# Side-chain recognition between a minibinder and an RNase III domain

The target was an RNase III domain-containing protein from the fungal group leotiomyceta, and the sequence used may represent a single domain of it.

Target sequence: MTERSVETILKYHFSNHELLEEALLAAGASVSSKDIQGDAKGNKRLALLGDSVLQEAVLEPWYNSKESTEEGHNRVKSLCGNKRLKEIAQRSGISDFIAKNPCQEGQVPQETAASTVEALVGAVYIDCGEDISKVHQVLEAIDFFKE

The site lay on a helical surface bearing acidic, polar, aliphatic and aromatic side chains. The binder was a 63-residue miniprotein with two helices.

Starting binder: MSEEEIEAEAREFFKILADAYEAAEKKAESSSSEEEYYDELHFYLVLMRLYERIMRERRRRRS

Modelled complex:
């Protein structure tokens, strides 16, 4: 059975692998486990960037549809909310790669799963040289717009 | 894409930006929550980024 990787899930190969590792780091993981390296705040900074990049990517199709600004705002709320992002993380398999305390078995918290999706988007954006078309390719790879 | 078509698209997008700005103003006047206002303002700012990117891409392809 072939082992999956985050790069296979995203269909994107990182030039700076440290960005990928940072994106997969849950907040607090490095404090509670000496086998996990990184900032105690984990992927929070990347997730802030990725949230903005993701909203921009989500709005591009809305612009072409010529719908109202209220509809654009509602599209962002429905597609970029934590509940939706957790669903994406789970069905894509991204949740399995989040670096967290090994003693915390079970489901990843909704906020952590959502932050990881956002952080991966931010990491791709930085790694590819701020090319939004690569973000669109990643979103297609994880079936972001389906359903 | 011709220069005329690019200018028409820019005017259409500017109308969208104006509508988003008015929506944010209305939230500021009627909202009891600063978070609602900041959410609407953030949405407007994301639209500004989208506008700049689309127009830059249109001009780059022309050259």
């Amino acid at each position: 059975m072939t082992e999956r990787s985050v790069e296979t899930i995203l269909k994107y190969h990182f030039s700076n692998h440290e960005l990928l590792e940072e994106a997969l780091l849950a907040a607090g993981a490095s404090v509670s486990s000496k086998d996990i390296q990184g900032d105690a705040k984990g992927n929070k900074r990347l997730a802030l960037l990725g949230d903005s990049v993701l909203q921009e990517a989500v709005l591009e199709p809305w612009y072409n549809s010529k719908e109202s600004t209220e509809e654009g705002h509602n599209r962002v709320k429905s597609l970029c909310g934590n509940k939706r992002l957790k669903e994406i993380a789970q069905r894509s398999g991204i949740s399995d790669f989040i670096a967290k305390n090994p003693c915390q078995e079970g489901q990843v918290p909704q906020e952590t799963a959502a932050s990881t999706v956002e952080a991966l988007v931010g990491a791709v954006y930085i790694d590819c040289g701020e090319d939004i078309s690569k973000v669109h390719q990643v979103l297609e790879a994880i079936d972001f717009f389906k359903e | 894409m011709s220069e005329e078509e690019i200018e028409a698209e820019a005017r259409e997008f500017f109308k969208i930006l104006a509508d988003a700005y008015e929506a944010a103003e209305k939230k500021a006047e009627s909202s009891s929550s600063e978070e609602e206002y900041y959410d609407e303002l953030h949405f407007y700012l994301v639209l500004m980024r989208l506008y700049e990117r689309i127009m830059r891409e249109r001009r780059r392809r022309r050259s």

All structures and outcomes described here were computed, so statements about binding express the predicted quality of an interface, untested by experiment. Each mutant was made from the best design so far, called the baseline, and compared with it.

## The middle of the second helix

Once the binder carried valine 46 to lysine and arginine 53 to tyrosine, its predicted affinity was lower. Both positions lay on the second helix. Neither the starting design nor the mutant could be placed reliably on the target, so no contacts explained the decline, and the starting design remained the baseline.

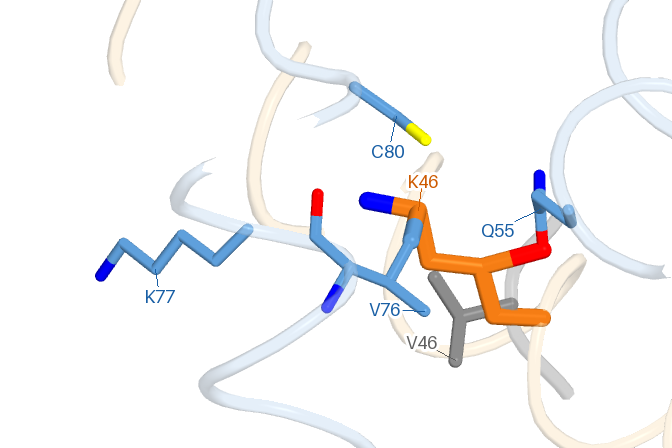
Valine 46 to lysine near target Gln55, Val76, Lys77 and Cys80, with the old binder laid onto the new pose, the old side chain gray, the new one orange and target residues blue. In every panel, a dashed line is a polar contact in that particular model; only those that persist from model to model count as bonds in the text.

Glutamate 12 to tyrosine on the binder's first helix, with phenylalanine 43 to lysine on its second, produced looser modelled binding than the baseline. The pair added an aromatic ring to one helix and removed one from the other. With the binding geometry still uncertain, their effects could not be traced, and both were dropped.

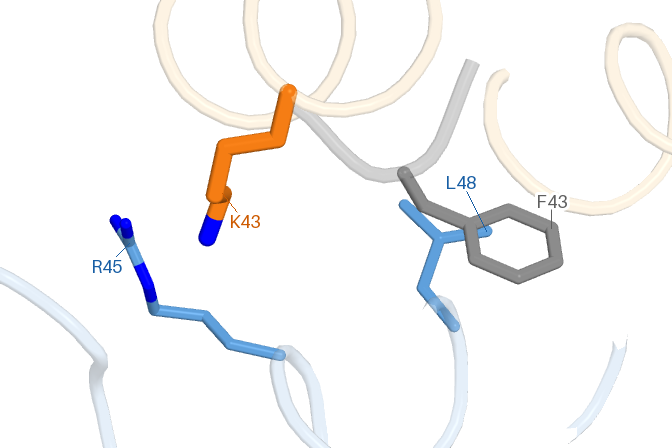
Phenylalanine 43 to lysine near target Arg45 and Leu48, with the old binder laid onto the new pose.

Applied to the baseline, histidine 42 to glutamine and phenylalanine 43 to threonine disfavored binding in the prediction. Adjacent rings on the second helix gave way to polar side chains, which may have removed useful packing surface, although no dependable complex was available to show it. Neither change was kept.

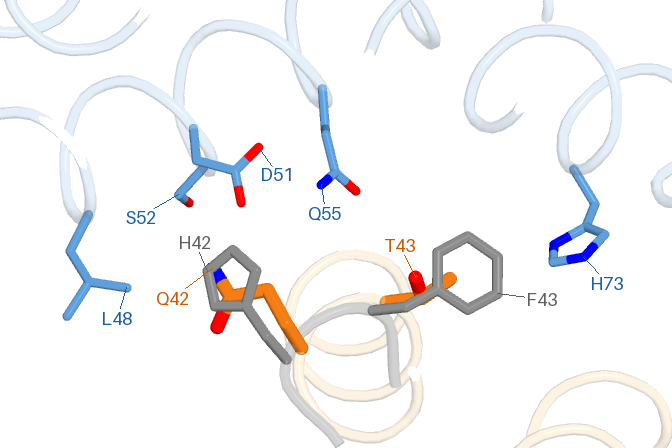
Histidine 42 to glutamine and phenylalanine 43 to threonine near target Leu48, Asp51, Ser52, Gln55 and His73, with the old binder laid onto the new pose.

Valine 46 to proline appeared to leave the binder's computed affinity lower, and was discarded. The placement again remained unresolved. Proline lacks the backbone amide hydrogen that a helix uses for hydrogen bonding, so it may have distorted the second helix.

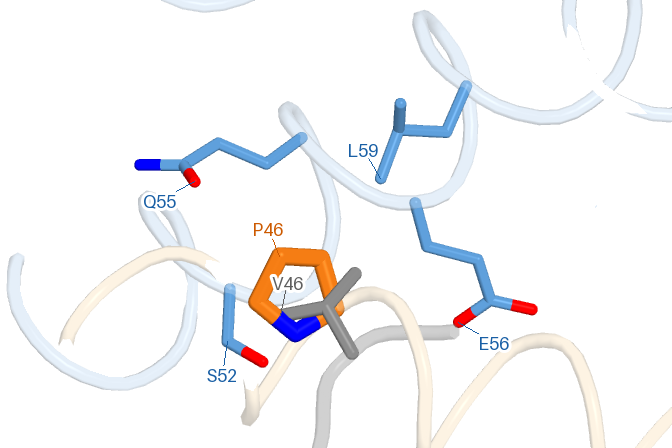
Valine 46 to proline near target Ser52, Gln55, Glu56 and Leu59.

## The flanks of the second helix

With isoleucine 54 to leucine in the binder, predicted affinity was higher. The design now took up a well-defined position, in which Leu54 on the second helix rested against target Tyr63. Leucine has the same size as isoleucine but branches farther from the backbone, which may have suited both the helix and the approach to the ring. This mutant became the baseline.

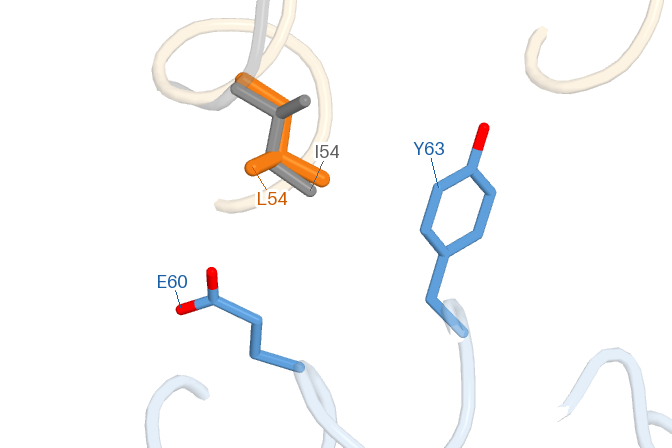
Isoleucine 54 to leucine beside target Glu60 and Tyr63.

Methionine 1 to glutamine and glutamate 40 to arginine, compared with that baseline, produced far tighter modelled binding. Binder residue 1, in the terminal loop, had no persistent target contact in either form. On the second helix, Glu40 had only grazed target His73, whereas Arg40 lay against it, hydrogen-bonded to it and formed a salt bridge with target Glu70.

Elsewhere, binder Ile16 gained packing with target Trp62, binder Asp19 met target Thr69, and binder Asp39 formed a hydrogen bond to target His73. A hydrogen bond from binder His42 to target Gln55 was lost. Turning a negative charge into a positive one near a target carboxylate was the likelier source of the gain, although it was not tested alone. Both changes were carried forward.

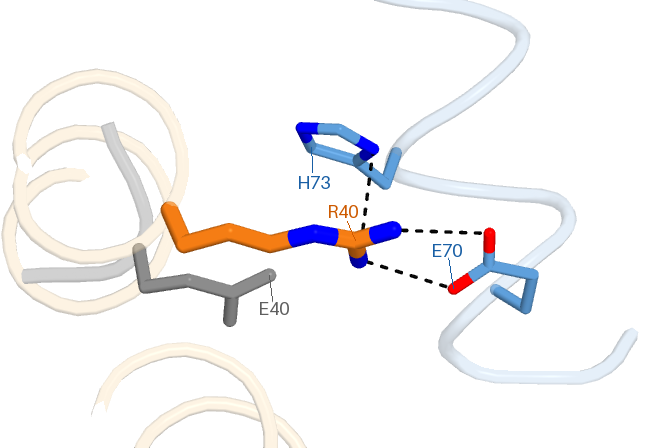
Glutamate 40 to arginine beside target Glu70 and His73.

## The aromatic patch at target Trp62 and Tyr63

Introduced into the new baseline, glutamate 9 to aspartate strongly disfavored predicted binding. From the first helix, Glu9 had both packed against target Tyr63 and hydrogen-bonded to it. Aspartate kept the charge but, being one methylene shorter, apparently lacked the reach, and made only marginal contact. New packing between binder Arg53 and target Glu56 did not make up the loss, and Glu9 was retained.

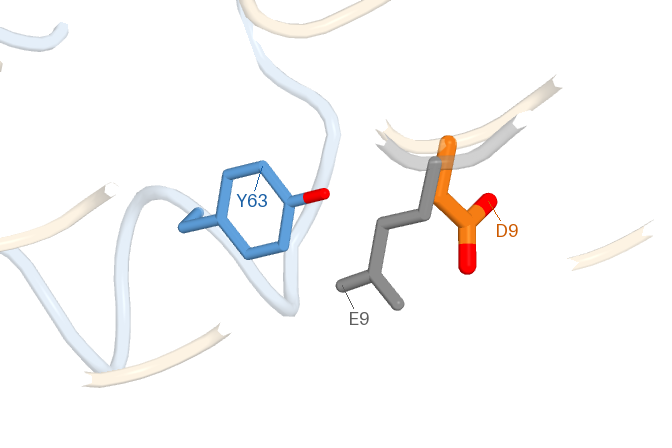
Glutamate 9 to aspartate beside target Tyr63.

Glutamate 9 to methionine seemed to leave computed affinity about where it was. Met9 also scarcely reached target Tyr63, but binder Glu12 now supplied a hydrogen bond and packing to that tyrosine, along with a salt bridge to target Lys66. A neighbor one helical turn away thus appeared to take over the job, which could explain why methionine was tolerated when aspartate was not. The baseline did not change.

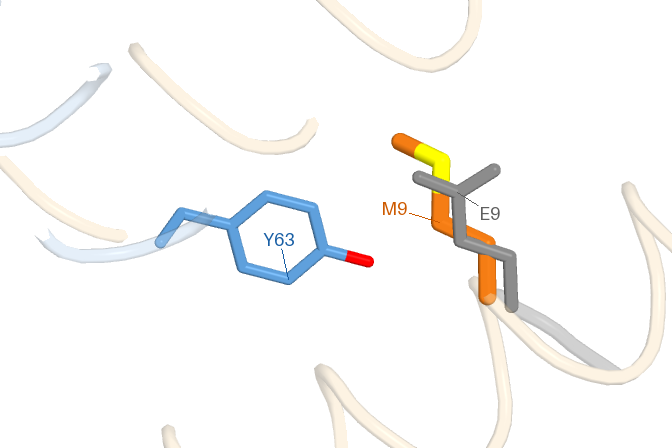
Glutamate 9 to methionine beside target Tyr63.

Once isoleucine 16 to alanine was in the binder, expected affinity was much lower. Ile16, on the first helix, had lain against target Trp62 and Tyr63, and the mutant had no reliable position on the target. A lone methyl group was probably too small to cover those rings, and the isoleucine stayed.

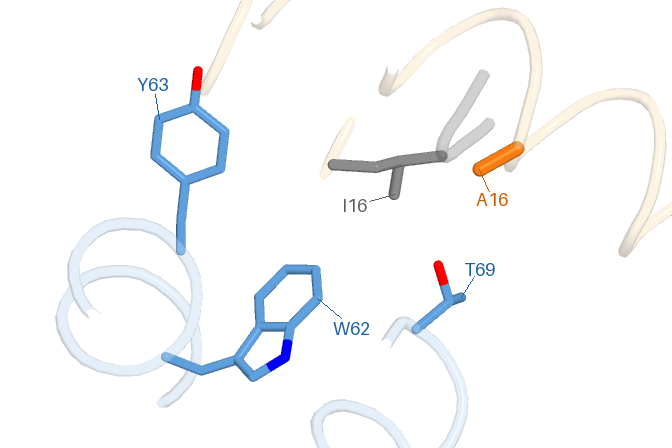
Isoleucine 16 to alanine near target Trp62, Tyr63 and Thr69, with the mutant laid onto the earlier design's pose.

Glutamate 9 to aspartate combined with leucine 54 to tyrosine gave far looser predicted binding than the baseline. The original residues had contacted target Tyr63 from different binder helices, and after their replacement the complex was poorly defined. Tyrosine may have crowded the patch, but aspartate had already been very costly alone, so no separate penalty could be assigned to it. The pair was rejected.

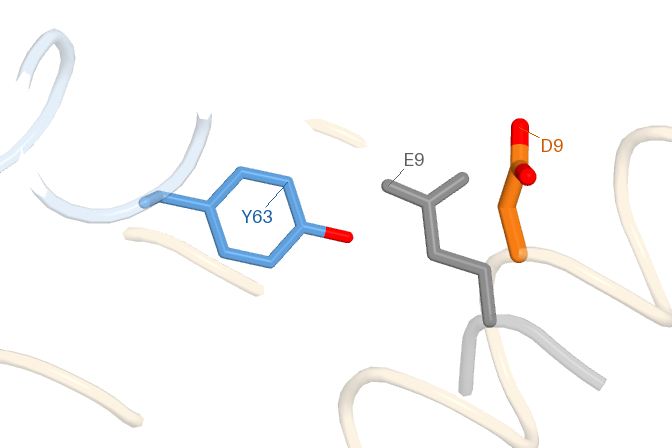
Glutamate 9 to aspartate in the double mutant, beside target Tyr63.

## The acidic patch, the nonpolar center and their margins

Applied to the baseline, arginine 53 to asparagine was predicted to disfavor binding strongly. Arg53, on the second helix, had formed salt bridges with target Glu56 and Glu60 while leaning on target Ile132. Asn53 offered only a hydrogen bond and packing to Glu56, and binder His42 lost its hydrogen bond to target Ser52. A short, neutral amide presumably could not replace a long cation spanning neighboring carboxylates, and arginine was kept.

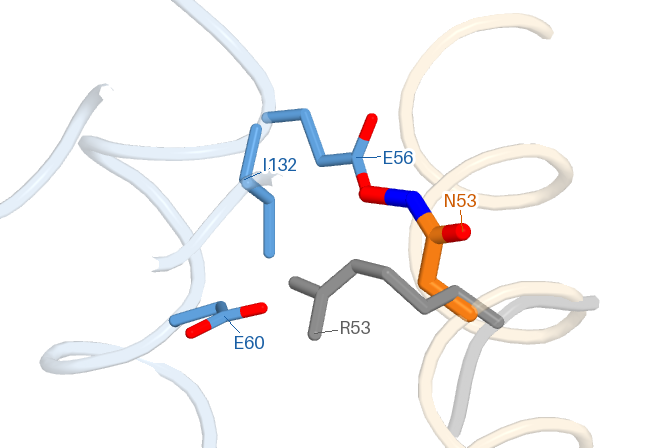
Arginine 53 to asparagine near target Glu56, Glu60 and Ile132.

In the model, phenylalanine 43 to arginine left the binder's affinity far lower. The Phe43 ring had nestled among target Leu59, Thr69, Gly72, His73 and Val76, where the glycine's lack of a side chain probably made room for it. The mutant could not be placed with confidence and was dropped. Burying a charge in this largely nonpolar hollow would likely have carried a high cost in lost hydration.

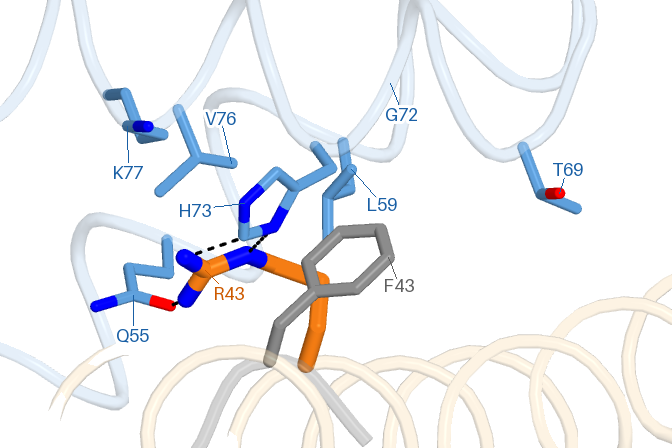
Phenylalanine 43 to arginine among target Gln55, Leu59, Thr69, Gly72, His73, Val76 and Lys77.

With arginine 58 to glutamate in the binder, predicted affinity fell sharply. Arg58, late in the second helix, had merely brushed target Tyr63, and Glu58 made no lasting contact, so the direct interaction explained little. However, binder Glu9 lost its packing with target Tyr63, as did binder Ile16 with target Trp62. The charge reversal may have shifted the binder's acidic first helix relative to its second. The change was not retained.

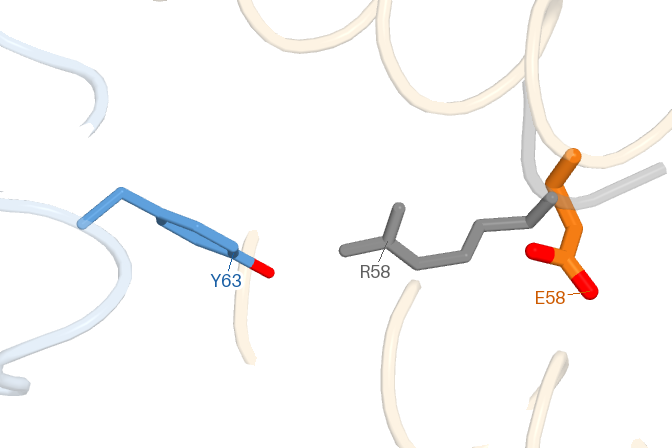
Arginine 58 to glutamate near target Tyr63.

Alanine 20 to glutamate with arginine 53 to tyrosine produced much looser computed binding than the baseline. Ala20, on the first helix, had lightly touched target Thr69, while Arg53 had paired with target Glu56 and Glu60. No convincing arrangement emerged for the mutant. Loss of the positive charge was a plausible cause, as with asparagine, but the larger, acidic residue at position 20 could also have contributed. Both were discarded.

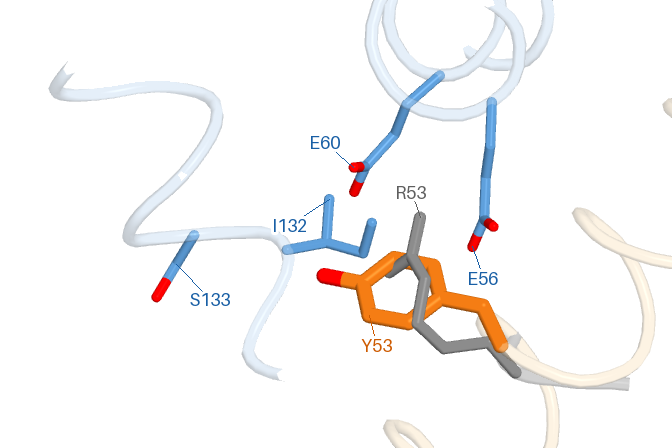
Arginine 53 to tyrosine near target Glu56, Glu60, Ile132 and Ser133.

Made together in the baseline, histidine 42 to arginine and phenylalanine 43 to threonine heavily disfavored modelled binding. His42 had hydrogen-bonded to target Ser52 and Phe43 had occupied the hollow, whereas the mutant's placement was uncertain. Threonine was probably too small to stand in for the ring, though the effects of the two changes could not be separated. Neither was adopted.

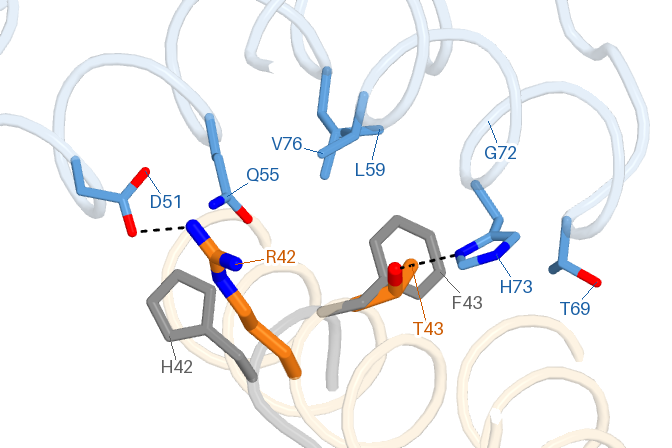
Histidine 42 to arginine and phenylalanine 43 to threonine near target Asp51, Gln55, Leu59, Thr69, Gly72, His73 and Val76.

Phenylalanine 43 to tryptophan appeared to leave the binder's predicted affinity far lower. Although the side chain remained aromatic, the packing around target Leu59, Gly72 and Val76 gave way to an ill-defined complex. The larger indole may not have fitted, suggesting that the hollow selected for size and shape as well as nonpolar character. Phenylalanine stayed.

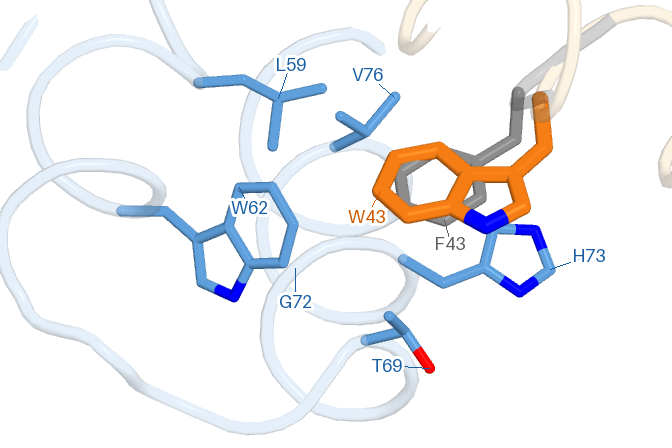
Phenylalanine 43 to tryptophan among target Leu59, Trp62, Thr69, Gly72, His73 and Val76.

## The first helix along target Tyr63 and Thr69

Once phenylalanine 13 to glutamate and aspartate 19 to asparagine were in the binder, computed affinity was much lower. Phe13 had rested on target Tyr63 and Asp19 on target Thr69, and the mutant lacked a dependable binding geometry. Exchanging a ring for a carboxylate at the aromatic patch seemed the harsher change, but neither was examined alone. The baseline stood.

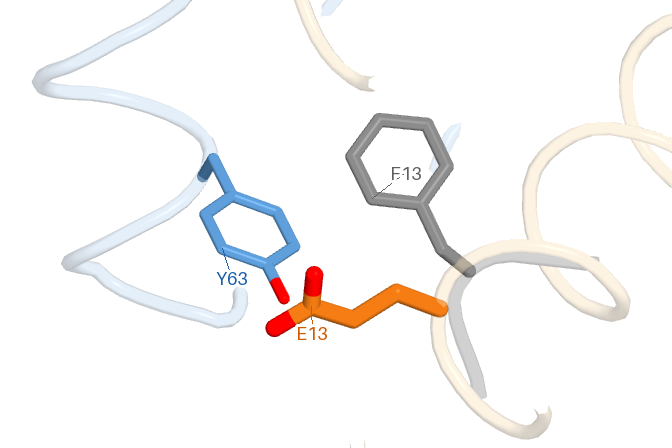
Phenylalanine 13 to glutamate beside target Tyr63, with the mutant laid onto the earlier design's pose.

Aspartate 19 to glutamate, compared with the baseline, produced tighter predicted binding. Glu19 preserved the packing against target Thr69 and added a hydrogen bond to it, while binder Ile16 also came to lie against that threonine. The extra methylene probably brought the carboxylate within reach of its partner, the converse of the shortening at position 9. The change was kept.

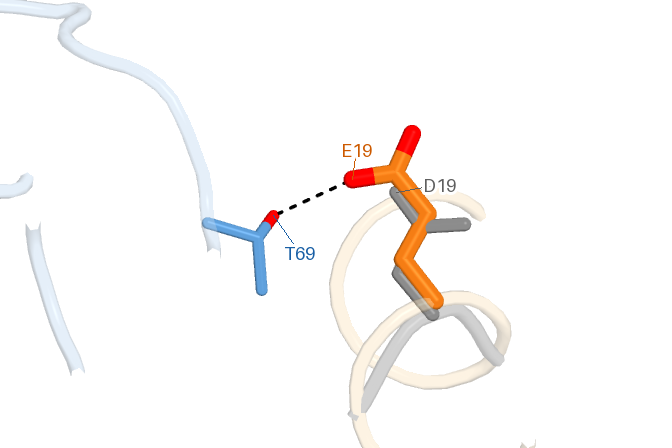
Aspartate 19 to glutamate beside target Thr69.

## The interface as a whole

The best design combined isoleucine 54 to leucine, methionine 1 to glutamine, glutamate 40 to arginine and aspartate 19 to glutamate. Its interface was modelled with confidence, and its predicted binding was far better than that of the starting design.

Final binder: QSEEEIEAEAREFFKILAEAYEAAEKKAESSSSEEEYYDRLHFYLVLMRLYERLMRERRRRRS

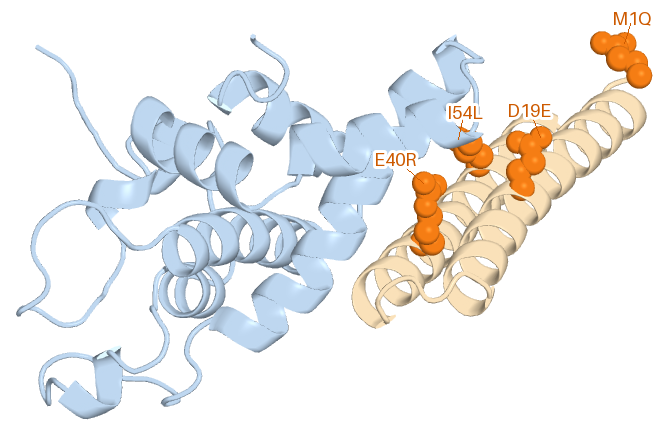
The whole final complex, with the target pale blue, the binder pale orange and the side chains that differ from the start as orange spheres.

The predictions favored a binder with a closely fitted nonpolar center. On the second helix, Phe43 lay against target Leu59, Gly72, His73 and Val76, while binder Val46 and Leu50 covered target Glu56 and Leu59. Binder Phe13, Ile16, Leu47 and Leu54 enclosed the target's Trp62 and Tyr63 patch, with isoleucine preferred to alanine at position 16 and leucine to isoleucine at 54.

Around that center, the models favored complementary charges and polar side chains with sufficient reach. Binder Arg40 paired with target Glu70, binder Arg49 with target Glu56, binder Arg53 with target Glu56 and Glu60, and binder Asp39 with target Lys77. Binder His42 hydrogen-bonded to target Ser52. At binder positions 9 and 19, glutamate served better than aspartate for reaching target Tyr63 and Thr69, respectively, although methionine was tolerated at 9.

The single changes that the predictions argued against were arginine or tryptophan at binder position 43, proline at 46, aspartate at 9, alanine at 16 and asparagine at 53. They also disfavored reversing the charge of binder Arg58, even though that residue had hardly met the target.